The binder covered a largely helical surface on a tail assembly chaperone from an unclassified Caudoviricetes phage. That surface mixed hydrophobic and charged side chains, and it ran out into neighboring loops. The binder, a minibinder of 86 residues, lay against it with its second and third helices.

The target sequence: MSATETTEVQAQAPEILSREDALAKIFSAKPEHQDTVLFGVAVQLRNPTLEEVLDAQAQEDKKRAAVDMLIRYVFLPNGEKLFGEEHVESLLGLPFGKDLQDIQKAIMKLSGIEVKGDDKSQAEADPA

The starting binder: MSFEEKAEELEKLLKEALSALRNGEGDSKELVAKARDSLKEFFDEQEEEAEGDEELKAELYATTFIFLEMFLQIKAAAIIREAKKQ

Structure prediction before any mutation:
């Protein structure tokens, strides 16, 4: 629930805008994103659009759920989606390991679920 | 105590939260928060228990994609329900 609350780091009193300016600002809002690397390729993870959230369908198949999350969340840094439906079989062939594990944890974080291990530096940053 | 039993418990909790949201039952913010916290606790616990067991870890990550889909649906149901309160 609180994922959108973290974007309030600006901590300033909201301006009172004209209706037109308010609409323009809201409709130009950019999704929260996280830069990362997937198999050596620079990518961005971005929250899905409201339409994608409202259109979400339960998946009972682990393979399809995994593919859907990768298609939905992974972008090139320029904002273009990296994966599509034509890549389903190739996505299922990706090796399971650190790259996919890190992506899943980052997707969880963007979804508002901060799991243990996202702050591994906490264990290193508390030596004294 | 088994991974399968813990996963079934979470699945039931997530399905119940989604059903409650769709039926107008309970508080939507509380239902979303409980789903979020339960999924976090499940993943944290099971990842620690899967340490050194790559097969179990693979199963955990695959199963968690299912739960993320369900959580996305729970958030969508909460949005729809809050929109209808007016």
């Amino acid at each position: 629930m609180s994922a959108t609350e973290t974007t309030e780091v600006q901590a300033q009193a909201p301006e009172i805008l004209s209706r037109e300016d308010a609409l323009a600002k809201i409709f130009s809002a950019k999704p929260e994103h996280q830069d990362t690397v997937l198999f050596g390729v620079a990518v961005q993870l971005r929250n899905p659009t409201l339409e994608e959230v409202l259109d979400a369908q339960a998946q009972e198949d682990k393979k399809r759920a995994a593919v859907d999350m990768l298609i939905r969340y992974v972008f090139l840094p320029n904002g273009e989606k990296l994966f599509g439906e034509e890549h389903v079989e190739s996505l299922l062939g990706l090796p399971f390991g650190k790259d996919l594990q890190d992506i899943q944890k980052a997707i969880m974080k963007l979804s508002g679920i901060e799991v243990k291990g996202d702050d591994k530096s906490q264990a290193e940053a508390d030596p004294a | 105590m088994s991974f399968e039993e813990k996963a079934e418990e979470l699945e039931k909790l997530l399905k119940e939260a989604l059903s409650a949201l769709r039926n107008g039952e309970g508080d939507s913010k509380e239902l979303v928060a409980k789903a979020r916290d339960s999924l976090k606790e499940f993943f944290d616990e099971q990842e620690e228990e899967a340490e050194g067991d790559e097969e179990l870890k693979a199963e955990l990550y695959a199963t968690t994609f299912i739960f993320l889909e369900m959580f996305l649906q729970i958030k969508a149901a909460a949005i729809i329900r809050e929109a209808k309160k007016q």

All the structures and binding effects here were computed, and none was measured in a laboratory. Each mutation was made in the binder and compared with the current lead, the best design up to that point.

## Round 1: R36F

R36F, in helix 2, brought a large predicted loss. The ring lay against the target's G112 and I113, just as the arginine had, so those contacts don't explain the drop. Perhaps this loop suited a flexible, charged neighbor better than a rigid aromatic one. The arginine stayed.

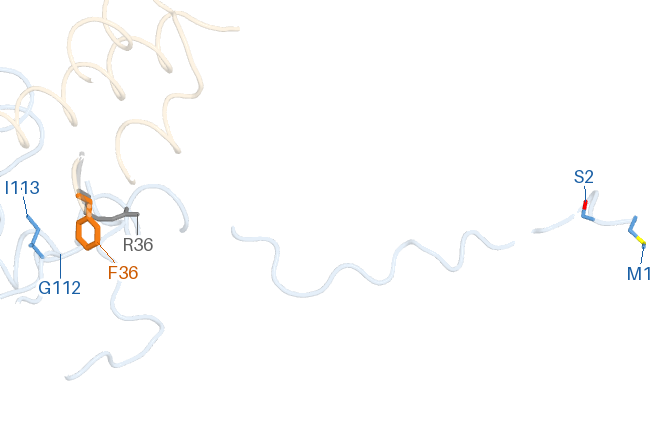
R36F beside target G112 and I113, with the old side chain in gray, the new one in orange and the target's residues in blue. In every panel, a dashed line is a polar contact in that particular model; the text follows the consensus of the predictions, so the two can differ.

## Round 2: L72Y

L72Y, in helix 3, was predicted to destabilize the complex and was dropped. Leucine had nestled against target V53, A56 and R72, whereas tyrosine met target P48 and Y73 instead. The binder's A76 also lost touch with target L54. The ring was probably too bulky for the leucine's place.

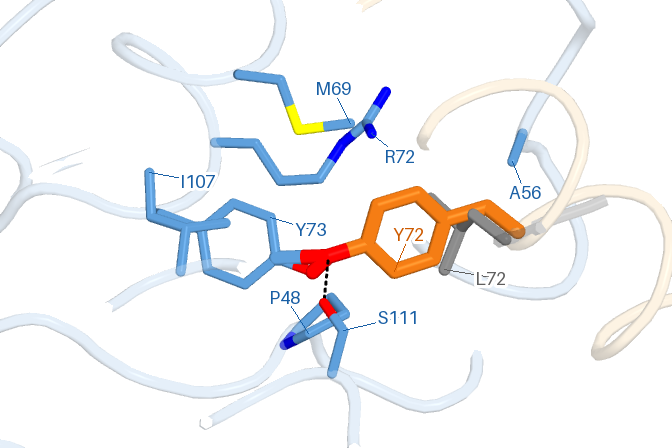
L72Y among target P48, A56, R72 and Y73.

## Round 3: K75T

K75T, a turn further along helix 3, was predicted to be tolerated. Lysine had hydrogen-bonded to the backbone of target S111, while the short threonine only grazed target V53. That bond was apparently dispensable, but with nothing gained, the current lead stood.

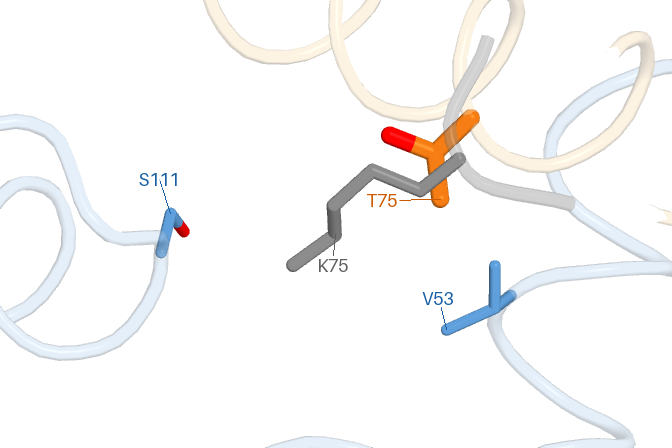
K75T with target V53 and S111.

## Round 4: D44V

With D44V, in helix 2, predicted affinity was lower. Aspartate had rested against target V115 and K116 and hydrogen-bonded to the K116 backbone. Valine, whose side chain cannot form such a bond, merely brushed V115. Losing this polar hold on the loop was the likely cost, and the mutation was discarded.

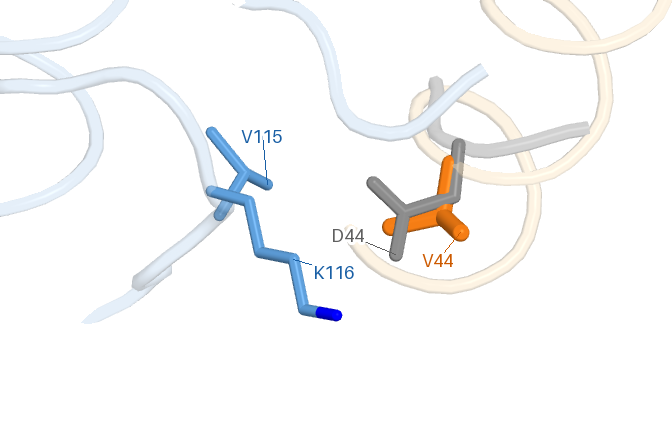
D44V next to target V115 and K116.

## Round 5: A58F

A58F, early in helix 3, left predicted affinity about the same. Alanine already touched target F96, and the much larger ring found no additional partner. Pairing aromatic rings offered no evident benefit here, so alanine remained.

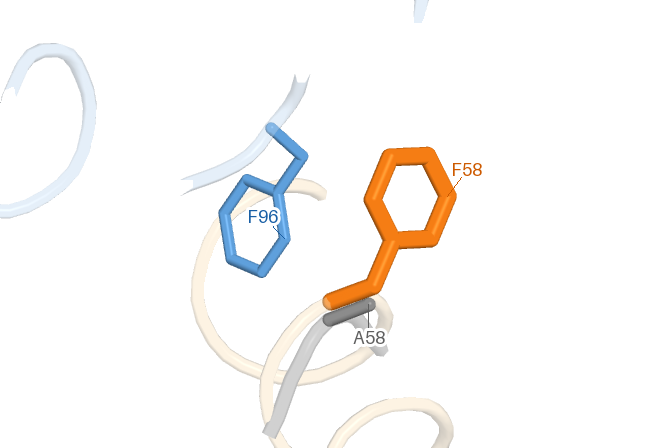
A58F and target F96.

## Round 6: F71Y

F71Y, in helix 3, gave neither a predicted gain nor a loss, and was not kept. Both rings leaned on target I113. The binder's Q73 and K75 lost their hydrogen bonds to the backbone of target A56 and S111, which suggested that neither bond was crucial.

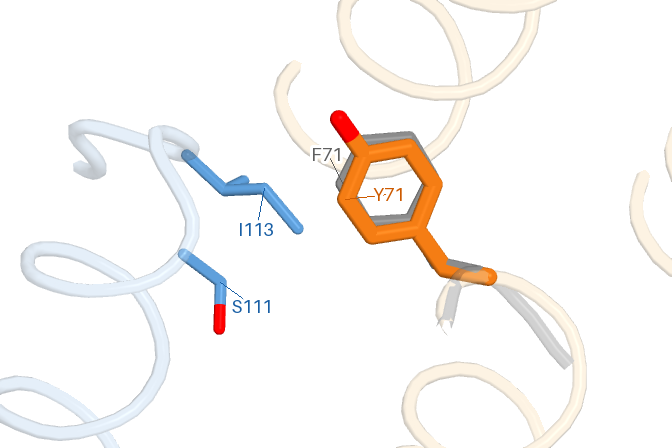
F71Y near target S111 and I113.

## Round 7: L72M

L72M was predicted to be tolerated, though it did not displace the current lead. Methionine preserved the leucine's contacts with target V53, A56 and R72 and reached Y73 as well. A flexible aliphatic chain could apparently settle where the tyrosine ring could not.

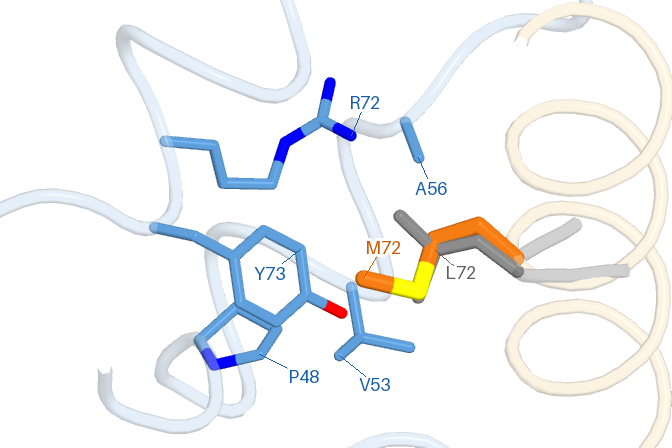
L72M among target V53, A56, R72 and Y73.

## Round 8: Q73D

Q73D, in helix 3, was predicted to be damaging and was set aside. Glutamine had stretched along target A56, Q57 and A58, hydrogen-bonding to the A56 backbone. Aspartate touched only Q57. It is shorter, charged and unable to donate a hydrogen bond, so it probably matched this loop poorly.

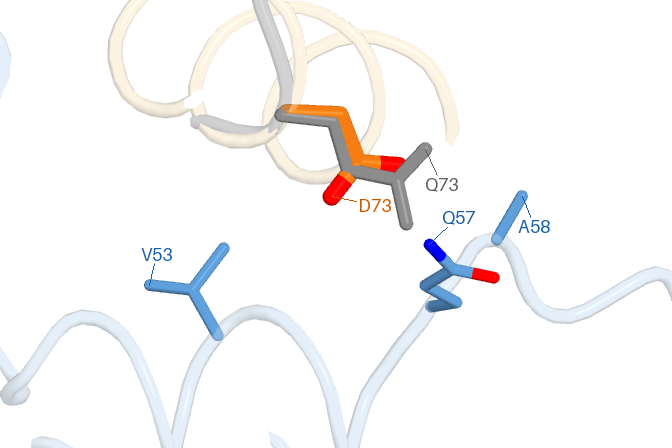
Q73D with target V53, Q57 and A58, the old binder laid onto the new pose.

## Round 9: F65A

F65A, in the middle of helix 3, was predicted to stabilize the complex, and this design became the current lead. Phenylalanine had pressed against target A65, A66, M69 and Q104, and alanine retained only target A65 and A66. Elsewhere the binder's K57 met target F96, while its T64, E69 and I79 lost packing contacts.

Why would less contact help? One possibility is that the ring crowded the interface, and removing it let the helices sit together more comfortably.

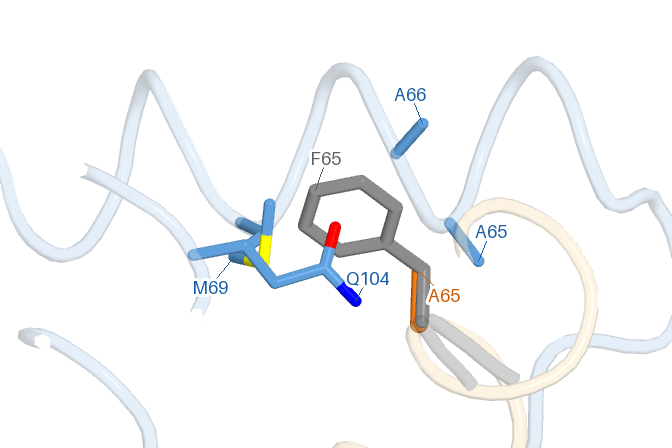
F65A facing target A65, A66, M69 and Q104.

## Round 10: A58V

On this new lead, A58V made no real difference to predicted affinity. The branched valine touched target F96 as alanine had, so its extra carbons reached nothing new. It was not adopted.

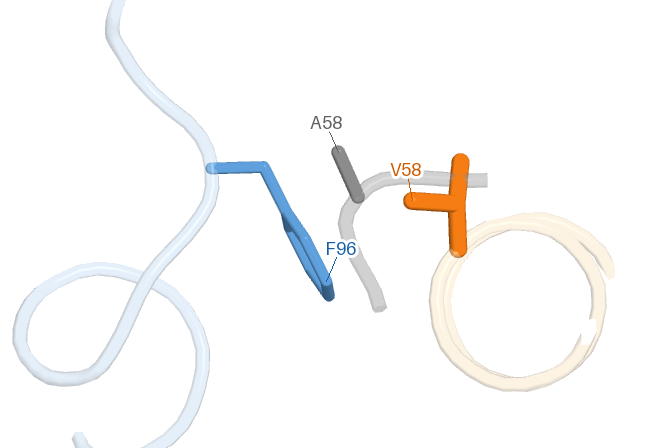
A58V beside target F96.

## Round 11: A58L

A58L was predicted to be neutral too, and the current lead held. Leucine also met only target F96. Since small, branched and aromatic residues had all fared alike, this position probably lay at the rim of the interface, where size mattered little.

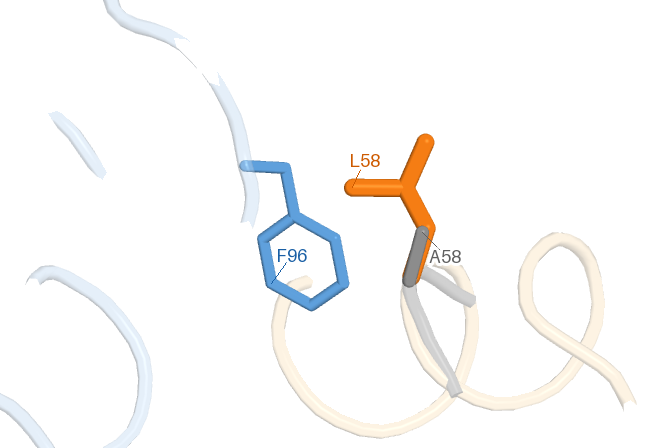
A58L against target F96.

## Round 12: D44E

D44E was predicted to be tolerated but was not carried forward. Though longer than aspartate, glutamate maintained the contacts with target V115 and K116 and the hydrogen bond to the K116 backbone. It preserved the polar hold that valine had given up.

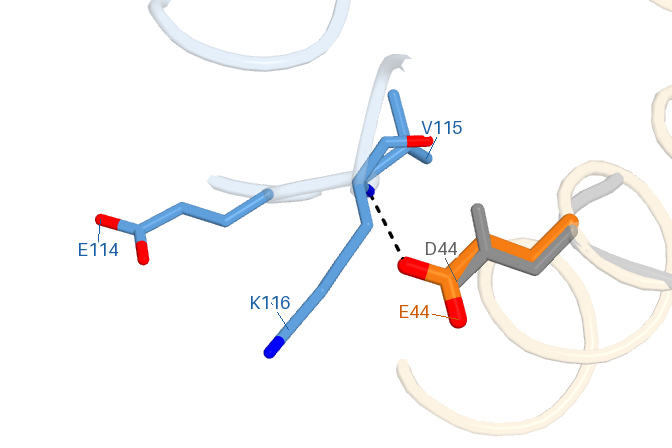
D44E along target E114, V115 and K116.

## Round 13: A76T

After A76T, late in helix 3, predicted affinity was essentially unchanged. Alanine had touched target V53 and L54, and threonine kept only V53. The binder's E69 gained a hydrogen bond to the backbone of target Q59, while its L72 slipped off target R72. These shifts may have offset each other, and alanine was retained.

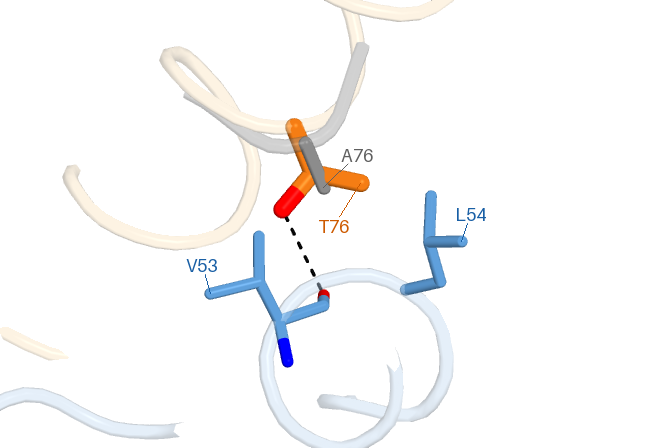
A76T with target V53 and L54.

## Round 14: Y61F

Y61F, in helix 3, brought a predicted gain and became the current lead, alongside F65A. Tyrosine had contacted target F96, Q101 and Q104. Phenylalanine exchanged Q101 for the hydrophobic M69 and L100, and the hydrogen bond from its own backbone to Q104 survived. The binder's T64 also regained contact with target Q104.

Burying a hydroxyl without a partner is costly, so removing it plausibly let the ring settle further into this greasy pocket.

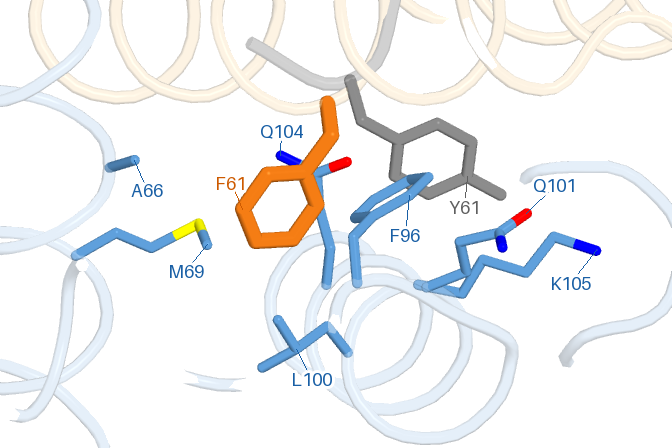
Y61F among target M69, F96, L100, Q101 and Q104.

## Round 15: D44E

Tried again on the updated lead, D44E was predicted neither to stabilize nor to destabilize the complex. Glutamate again matched the aspartate's contacts with target V115 and K116, including the bond to the K116 backbone. The binder's E48 lost a salt bridge to target K116 at no apparent net cost. Aspartate stayed.

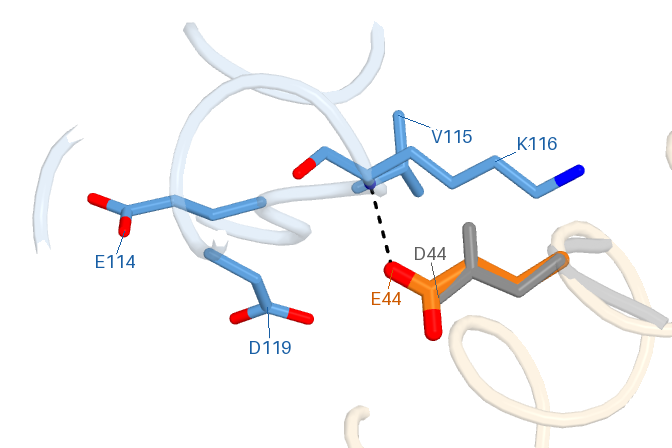
D44E with target V115, K116 and D119.

## Round 16: E11K

E11K, over in helix 1, produced no clear predicted change and was left out. Glutamate had no lasting contact with the target, whereas lysine formed a salt bridge with target E60. Meanwhile the binder's T63 lost its hydrogen bond to target K62. Exposed salt bridges compete with water, which may explain the small return.

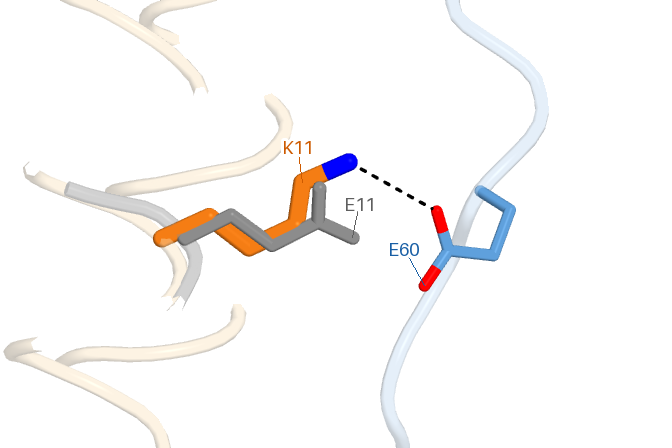
E11K and target E60.

## Round 17: K40R

For K40R, in helix 2, predicted affinity held level. Lysine had lain against target E114 and hydrogen-bonded to its backbone. Arginine lost that bond but spread across target I113, E114 and V115. It looked like an even trade, and the current lead kept its lysine.

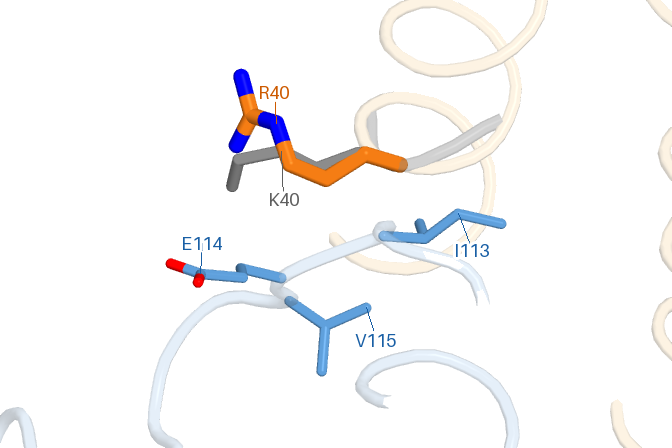
K40R along target I113, E114 and V115.

## Round 18: A62Y

A62Y, in helix 3, was predicted to be tolerated without being advantageous. Alanine had touched target K62, and tyrosine extended to target K63 and A66 too. The binder's I79 also returned to target L50. There was evidently room for a ring, but broader contact did not earn it a place.

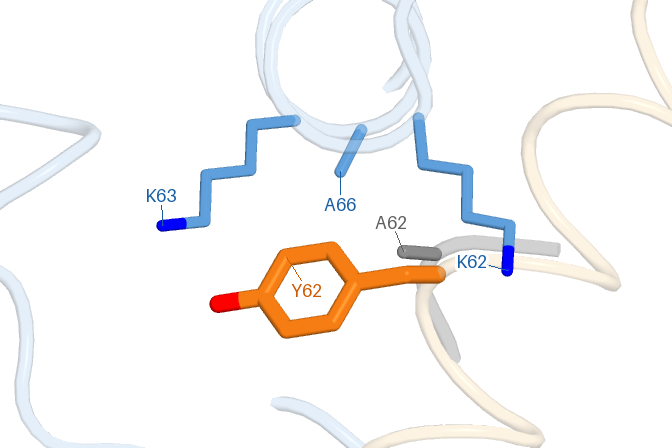
A62Y near target K62, K63 and A66.

## Round 19: D44N

D44N left predicted affinity about where it was, and the current lead stood. Asparagine reproduced the contacts with target V115 and K116 and the hydrogen bond to the K116 backbone, although the binder's K40 lost its bond to target E114. Because this neutral amide served as well as either acid, hydrogen bonding seemed to matter more here than charge.

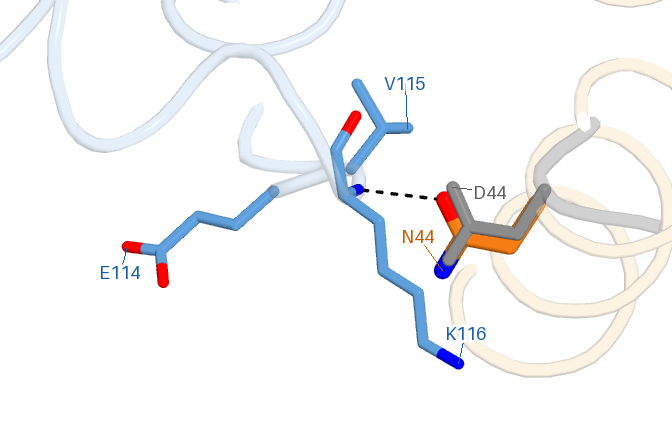
D44N beside target E114, V115 and K116.

## What the target wanted

The best design carried F65A and Y61F. Its interface was modelled with confidence, and its predicted affinity was much higher than that of the starting binder.

The final sequence: MSFEEKAEELEKLLKEALSALRNGEGDSKELVAKARDSLKEFFDEQEEEAEGDEELKAELFATTAIFLEMFLQIKAAAIIREAKKQ

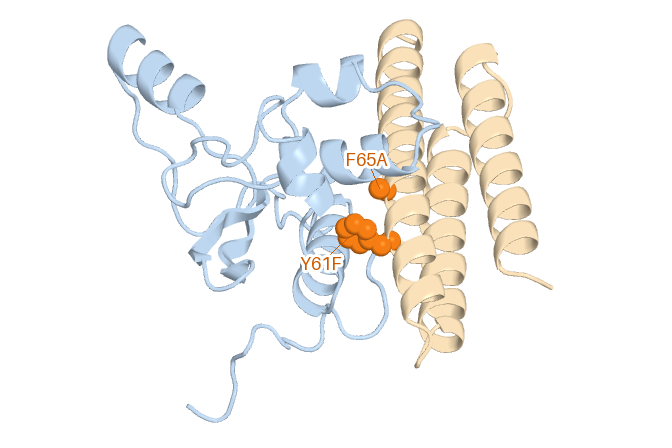
The whole final complex, with the target in pale blue, the binder in pale orange and the side chains changed by F65A and Y61F as orange spheres.

Along binder helix 3, the predictions favored phenylalanine at 61, in the pocket of target M69, F96 and L100, and a small alanine at 65, opposite target A65 and A66. Position 72 suited leucine or methionine, and 73 suited a glutamine running along the target loop at A56 to A58.

Along helix 2, they favored arginine over phenylalanine at 36, and a hydrogen-bonding residue at 44, whether aspartate, glutamate or asparagine. The binder's L39, F43 and L68 packed against target I113 or M108, and its E47 paired with target K105, though these positions were never varied.

Extra bulk at binder positions 58 and 62 and a new salt bridge from 11 brought no predicted gain. The residues the predictions argued against were phenylalanine at 36 or 65, valine at 44, tyrosine at 61 or 72, and aspartate at 73. Overall, they favored a well-fitted hydrophobic center and polar contacts with the flanking loops over simply touching more of the target.